User: What is the target?

Reply: It is an SprT-like domain-containing protein, or possibly one domain of it.

User: Here is its sequence: MPQPHKIQFSVIDSNEVMGYFHTEPMRIEIDKMCNSFLKIFETMMHECIHVYLYKANHSDFDQHNAKFDRLAKRICDIYNFNLEEF

And the starting minibinder: DEKVKEFRRKMAEIMSEVDEILESGNNNKEELKSAFVKILKVVFKYLAAFDDDDDDDDFDDLDVDFGDLGDIDFSEIFKRFKKAYKEARKNQ

Predicted complex (target, then binder):
């Protein structure tokens, strides 16, 4: 079955970043500092943009490229997030 | 924007499911994990729609592996998620 959408999810205790997306294998890490709904939701949405860019074959998927910024702005407008902190 | 309204509607449906799971008062880790996967699928579907570049990445068959989570407290995470979402909905 050609199902390439396997993503691992884990909670970590790094105290450095709110979230992180890794490839090979694809996994999203959420830091324990995320202890409010808005921060957990924000961080999850942020990392999902990286996943989307990776699956869309952007070589700079792990950076805040122009497409990332455009998608991030759209998400922040929908949920009234602070784009500077996103 | 019609896509934004649909996104919000789909998220509200999932939050209602989470409410039912949490109100049941049992240890429904698998149901909570399933709800989290549904949230991810909705997010990916509408990221593609927001981009106006609808490629072939359909995440309807998303497989999330929670094996590295250790002792994650999904109920506490979803309690906070639900509480804040209800506050946002109350304010319209």
């Amino acid at each position: 079955m050609p199902q390439p959408h396997k993503i691992q999810f884990s909670v970590i205790d790094s105290n450095e970043v709110m979230g992180y997306f890794h490839t090979e294998p694809m996994r999203i890490e959420i830091d324990k500092m995320c202890n409010s709904f808005l921060k957990i939701f924000e961080t999850m949405m942020h990392e999902c943009i990286h996943v989307y860019l990776y699956k869309a074959n952007h070589s700079d998927f792990d950076q805040h490229n122009a497409k990332f910024d455009r998608l991030a702005k759209r998400i922040c407008d929908i949920y009234n997030f602070n784009l500077e902190e996103f | 924007d019609e896509k934004v309204k649909e996104f919000r509607r789909k998220m509200a449906e999932i939050m209602s499911e989470v409410d039912e799971i949490l109100e049941s008062g049992n240890n429904n880790k698998e149901e909570l994990k399933s709800a989290f996967v549904k949230i991810l699928k909705v997010v990916f579907k509408y990221l593609a729609a927001f981009d106006d570049d609808d490629d072939d990445d359909d995440f309807d068959d998303l497989d999330v592996d929670f094996g590295d989570l250790g002792d994650i407290d999904f109920s506490e995470i979803f309690k906070r998620f639900k509480k804040a979402y209800k506050e946002a909905r109350k304010n319209q």

Where does the binder sit?

Reply: Its helices cover a largely hydrophobic helical face of the target, running from F37 to Y52 and including I75, I78 and Y79. A short binder strand pairs with the target's backbone at H5, I7 and F9. All structures and outcomes here are computed, with no experimental confirmation.

User: If you tried F to I at position 36, L to H at 40 and V to I at 43, what would you anticipate for binding?

Reply: A predicted decline, with no reliable pose. These second-helix residues normally cover target F9, M44, M45 and C48. A polar histidine may suit that greasy surface poorly, but the substitutions can't be judged separately.

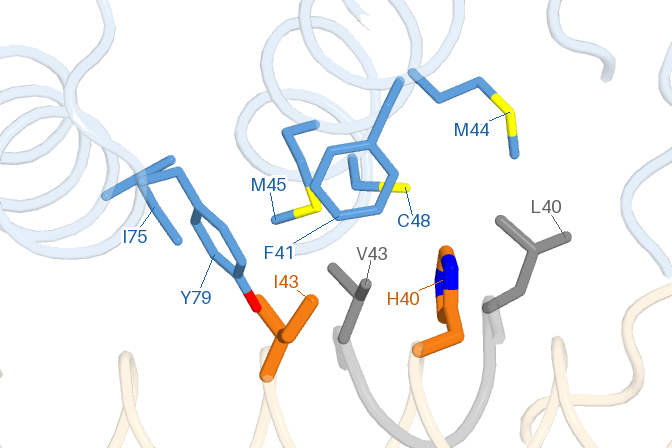
V to I at 43 and L to H at 40 near target M44, M45 and C48, with old side chains gray, new ones orange and target residues blue. Only one of the repeated predictions is pictured each time, with dashes for its possible hydrogen bonds; some don't hold up in repeat predictions, and the text doesn't count them.

User: Would V to M at position 43, L to E at 47 and D to F at 55 be a gain or a loss?

Reply: A predicted loss, again without a trustworthy pose. Binder L47 normally nestles among target C48, I49, Y52 and I75, where burying a charge is probably costly. Binder D55 has no lasting contact to lose.

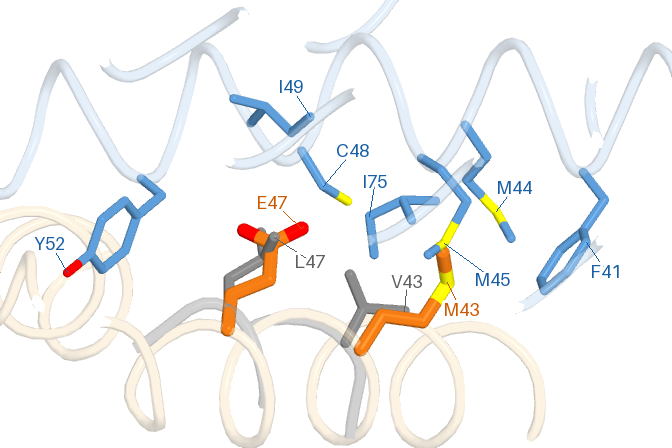
L to E at 47 and V to M at 43, overlaid on the earlier pose near target M45, C48 and Y52.

User: Does F to L at position 44, with D to E at 63, give the target a stronger partner?

Reply: No, an equivalent one is predicted, so the starting design stays. Leucine keeps target C48 and V51 but lets go of I7. Binder E63 preserves the strand pairing, which uses backbone atoms.

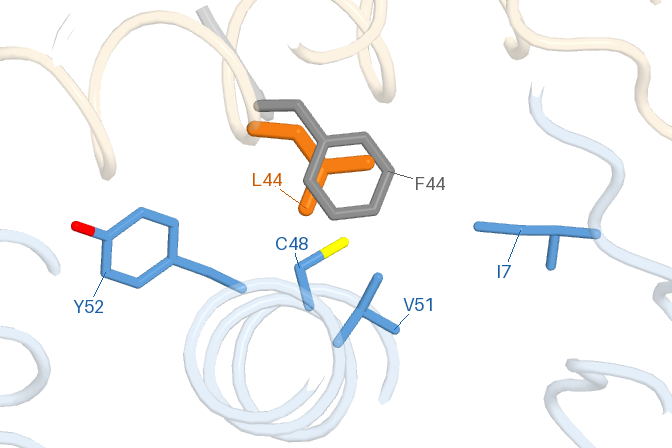
F to L at 44 beside target I7, C48 and V51.

User: Tell me whether L to I at position 47, D to E at 63 and A to M at 84 affect binding.

Reply: They don't appear to in the predictions, and none is kept. Isoleucine, similarly sized and hydrophobic, keeps the leucine's partners. Binder M84 reaches target L38, F41, Y79 and F81, yet the mutant gains nothing overall.

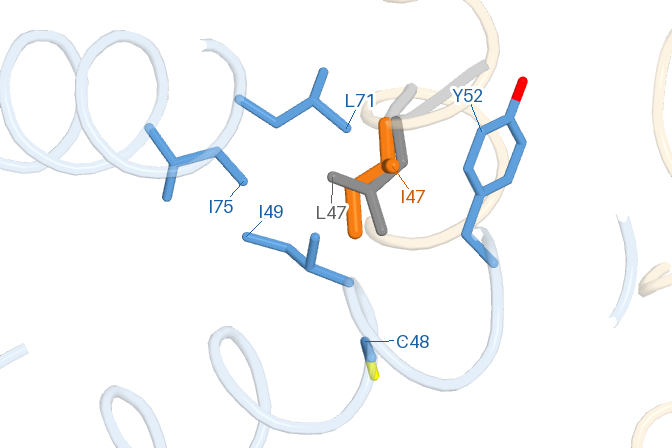
L to I at 47 among target C48, I49, Y52 and I75.

User: How do V to L at position 43, A to F at 48 and D to N at 55 affect recognition?

Reply: Predicted recognition suffers, and the binder finds no convincing placement. Binder V43 normally sits against target M45 and C48, and binder A48 against Y52, so larger side chains may crowd the helices apart.

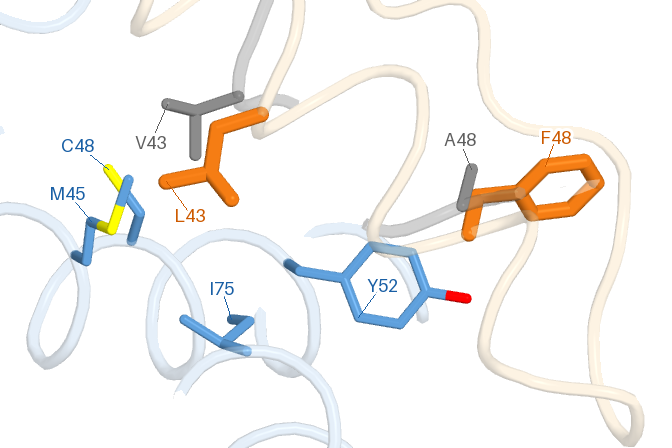
V to L at 43 and A to F at 48 near target M45, C48 and Y52.

User: What would you anticipate from R to A at position 80 and F to Y at 81?

Reply: A large predicted improvement, making this the best design so far. In the binder's fourth helix, R80 only grazes target F37, whereas alanine settles against F37 and L38. Tyrosine keeps target F41 and trades F37 for Y79. Shedding a long, charged side chain may let the helix seat better, though either substitution could be responsible.

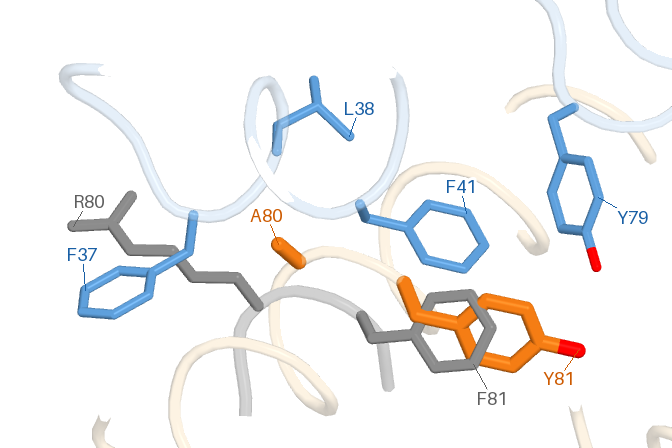
R to A at 80 and F to Y at 81 near target F37, L38, F41 and Y79, with the old binder overlaid on the new pose.

User: Would I to L at position 21, D to E at 63 and A to G at 88 be a gain or a loss?

Reply: A predicted gain, and all carry forward. Binder E63 adds contact with target P4, while position 21 stays off the interface. Glycine loosens contact with target Y79, but binder A84 now meets Y79 and binder Y85 meets I78, perhaps because the helix has room to settle.

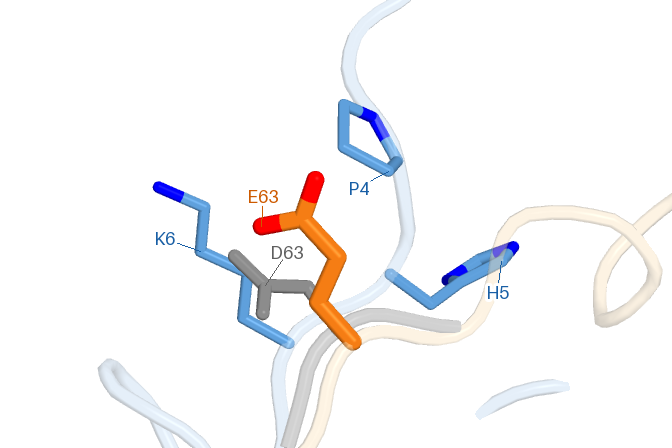
D to E at 63 beside target P4, H5 and K6.

User: Do R to W at position 8, M to H at 11 and F to V at 44 make a stronger partner than the best design so far?

Reply: No, a weaker one is predicted. Tryptophan rests on target I78, and position 11 still only brushes Y79. Valine gives up target I7, C48 and V51 for Y52, and is probably too short to fill the ring's space.

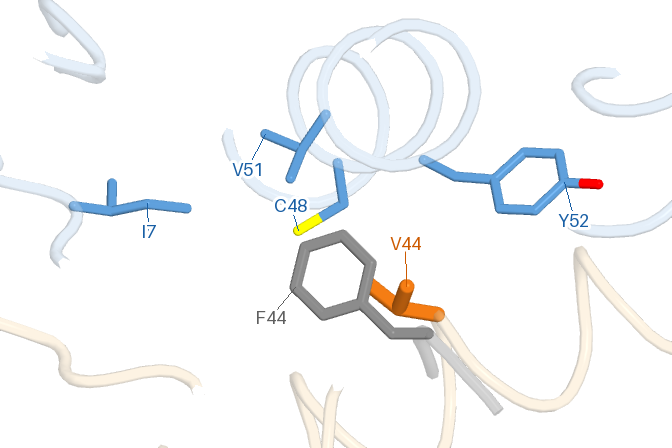
F to V at 44 near target I7, C48, V51 and Y52.

User: Tell me whether L to Y at position 62, D to N at 68 and Y to W at 85 affect binding.

Reply: They seem to: predicted binding weakens sharply. Tyrosine keeps target H5 and I7 and adds K55, asparagine hydrogen-bonds to target V11's backbone, and tryptophan keeps I78 and Y79. However, binder D58, F59 and D61 lose contacts, so the tyrosine may disturb the stretch leading into the strand.

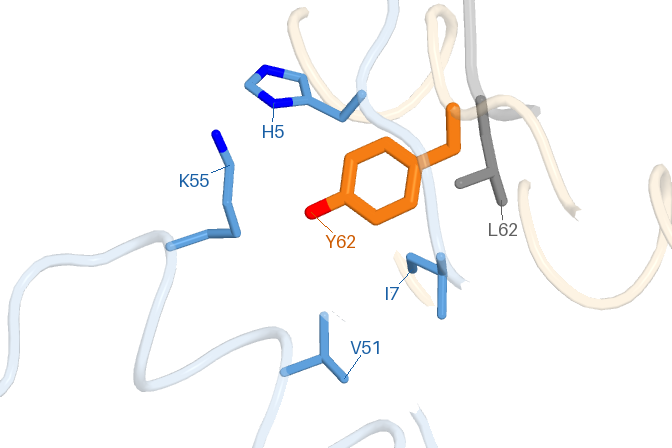
L to Y at 62 near target H5, I7 and K55.

User: How do V to A at position 43 and D to E at 61 affect recognition?

Reply: Predicted recognition suffers greatly. Alanine still touches target M45 but offers less hydrophobic surface, and glutamate loses the aspartate's contact with target P4. Either could matter, and these modest changes don't fully explain the drop.

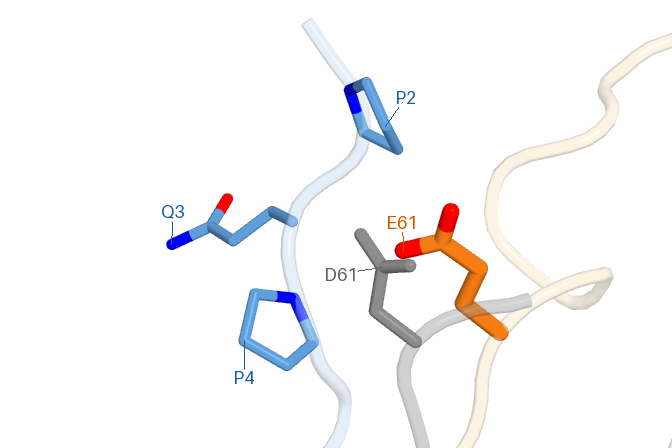
D to E at 61 beside target P2, Q3 and P4.

User: What would you anticipate from D to F at position 65, E to I at 87 and G to D at 88?

Reply: A predicted decline. Phenylalanine preserves the strand pairing, but lies by target K6 and Q8, polar neighbours that probably suit aspartate better. Binder positions 87 and 88 lose touch with the target around N80.

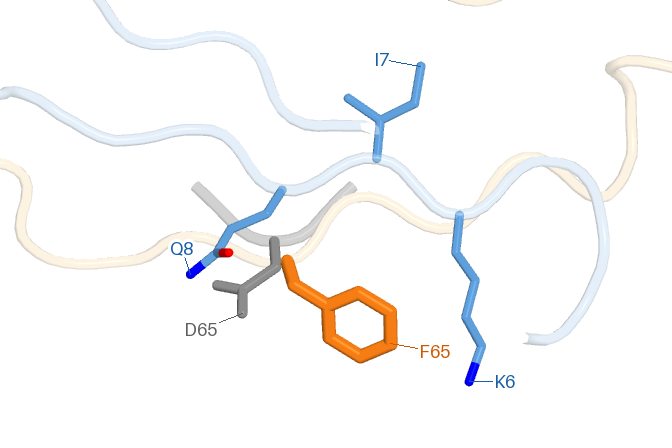
D to F at 65 beside target K6, I7 and Q8.

User: Would F to L at position 50, D to N at 73 and Q to W at 92 be a gain or a loss?

Reply: A large predicted loss. Leucine keeps target R74 and adds L71, but lacks a flat ring to lay against the arginine. Asparagine slips away from target F37, and tryptophan forfeits the glutamine's hydrogen bond to target D77's backbone. Each may contribute.

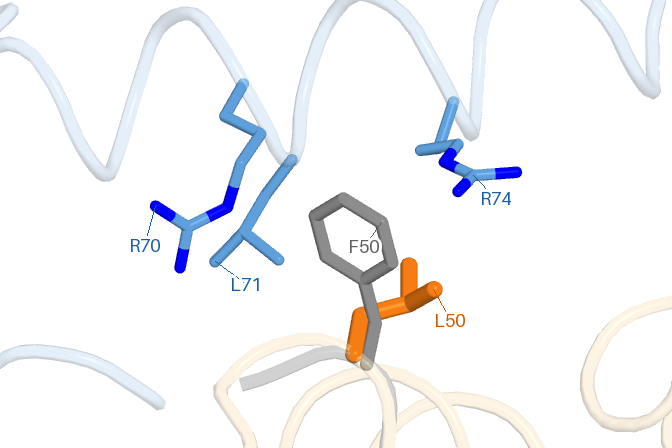
F to L at 50 near target R70, L71 and R74.

User: Do A to Q at position 48, F to L at 50 and F to Y at 66 make a stronger partner?

Reply: No, a weaker one is predicted. Glutamine still meets target Y52, but tyrosine retains little of the phenylalanine's contact with target F9. Leucine again touches target L71 and R74, and its presence in both weaker mutants hints that the ring is preferable.

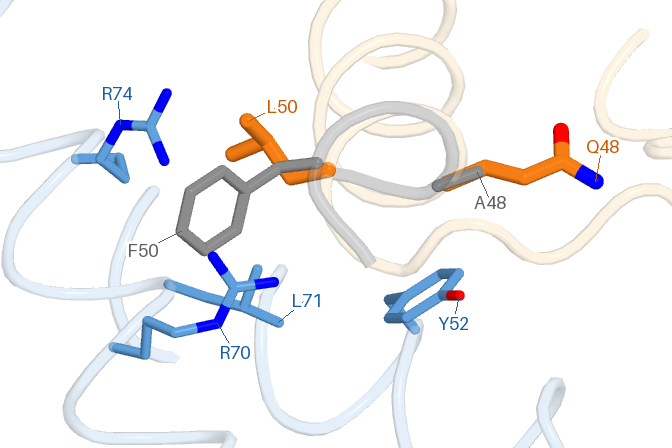
F to L at 50 and A to Q at 48 near target Y52, L71 and R74.

User: Tell me whether D to N at position 53, L to F at 69 and A to S at 84 affect binding.

Reply: They seem to: predicted binding improves, giving the best design so far. Asparagine turns a glancing contact with target Y52 into a hydrogen bond. Phenylalanine keeps target F9, V11 and I30 and exchanges M44 for I40, plausibly filling that hydrophobic hollow better. Serine stays against target Y79.

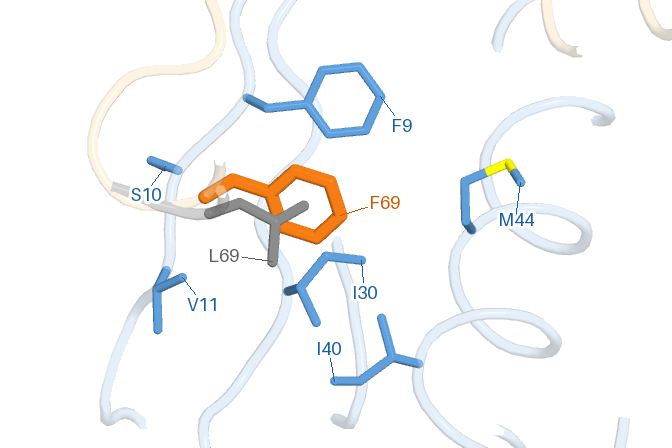
L to F at 69 among target F9, V11, I30 and I40.

User: How do D to K at position 51 and D to V at 65 affect recognition?

Reply: Predicted recognition suffers badly, leaving no dependable pose. Binder D51 normally hydrogen-bonds to target Y52 and forms a salt bridge with K67, so lysine probably brings repulsion. Valine also removes a negative charge near target K6.

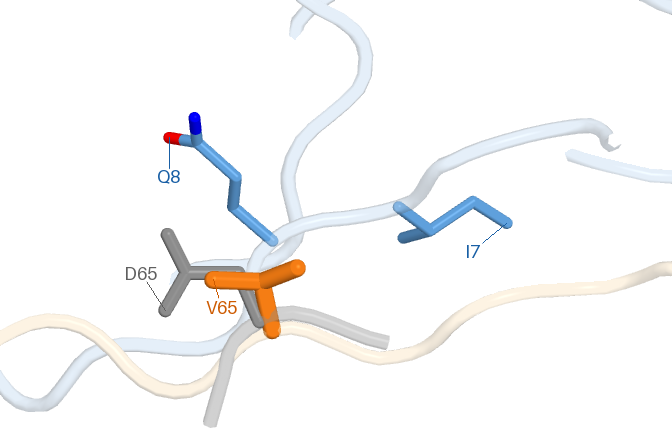
D to V at 65 beside target I7 and Q8.

User: What would you anticipate from V to I at position 64, I to L at 77 and R to L at 89?

Reply: A predicted improvement, and all are kept. Isoleucine offers a larger hydrophobic group to target F9. Binder L77 keeps target F37 and shifts from I40 to F41, perhaps fitting the rings better. Position 89 loses a faint contact with target I78, while binder D51 gains a hydrogen bond to target H58.

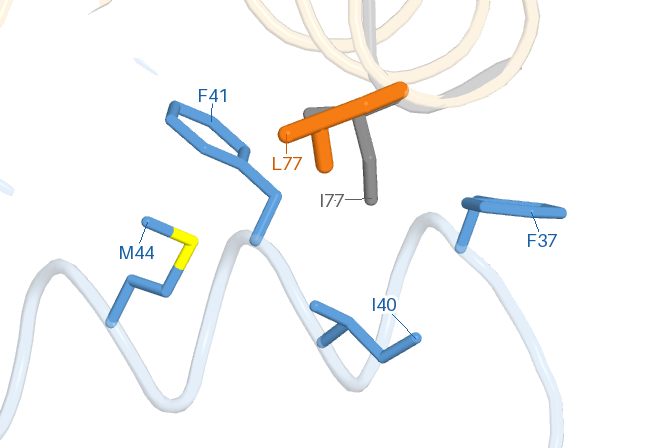
I to L at 77 near target F37, I40 and F41.

User: Would R to L at position 8, F to L at 44 and G to V at 70 be a gain or a loss?

Reply: A predicted loss. Binder positions 8 and 70 make no lasting contact, and L44 keeps target C48 and V51 while adding Y52. Binder D51 loses its bond to target H58, but since L44 was tolerated earlier, the cause is unclear.

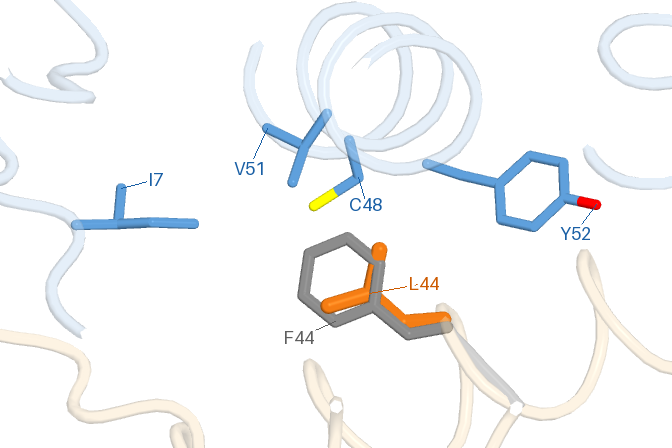
F to L at 44 near target C48, V51 and Y52.

User: Do V to S at position 43, F to Y at 44 and L to Q at 62 make a stronger partner?

Reply: No, a much weaker one is predicted, and the pose moves. Serine hydrogen-bonds to target Y79, but tyrosine leaves target C48 and glutamine abandons I7. The strand pairing with target H5 also breaks. Polar groups probably fit these hydrophobic spots poorly.

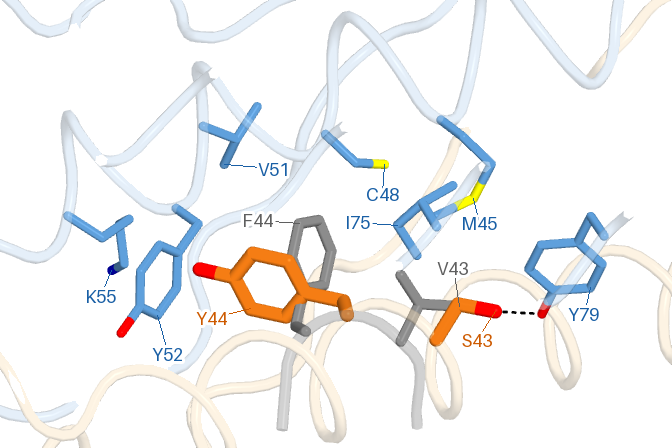
F to Y at 44 and V to S at 43 near target M45, C48, V51 and Y79.

User: Which design comes out best overall?

Reply: The mutant that added I64, L77 and L89 to the earlier gains. Its predicted binding is far better than the starting design's, with a confidently modelled interface.

Its sequence is: DEKVKEFRRKMAEIMSEVDELLESGNNNKEELKSAFVKILKVVFKYLAAFDDNDDDDDFDDLEIDFGDFGDIDFSELFKAYKKSYKEGLKNQ

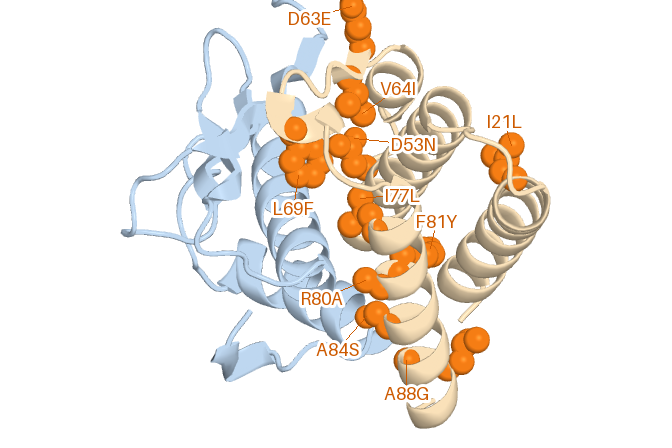
The final complex, with the target pale blue, the binder pale orange and side chains that differ from the start as orange spheres.

User: What does this target want from a binder?

Reply: The predictions favor a closely fitted hydrophobic core, though grouped substitutions leave individual credit uncertain. On the binder's second helix, that means V43 against target M45, F44 over C48 and V51, leucine or isoleucine at 47, a small A48 and an aromatic F50 beside target R74. Binder D51 and N53 supply polar partners for target Y52.

They also favor a strand paired with the target's backbone from H5 to F9, with binder L62 on target I7 and an acidic D65 by target K6. Binder I64, F66 and F69 cover target F9, and binder L77, A80 and Y81 fit around target F37, F41 and Y79.

The predictions argue against resizing binder position 43, putting charge or polarity into the core, replacing L62 or reversing the charge at 51.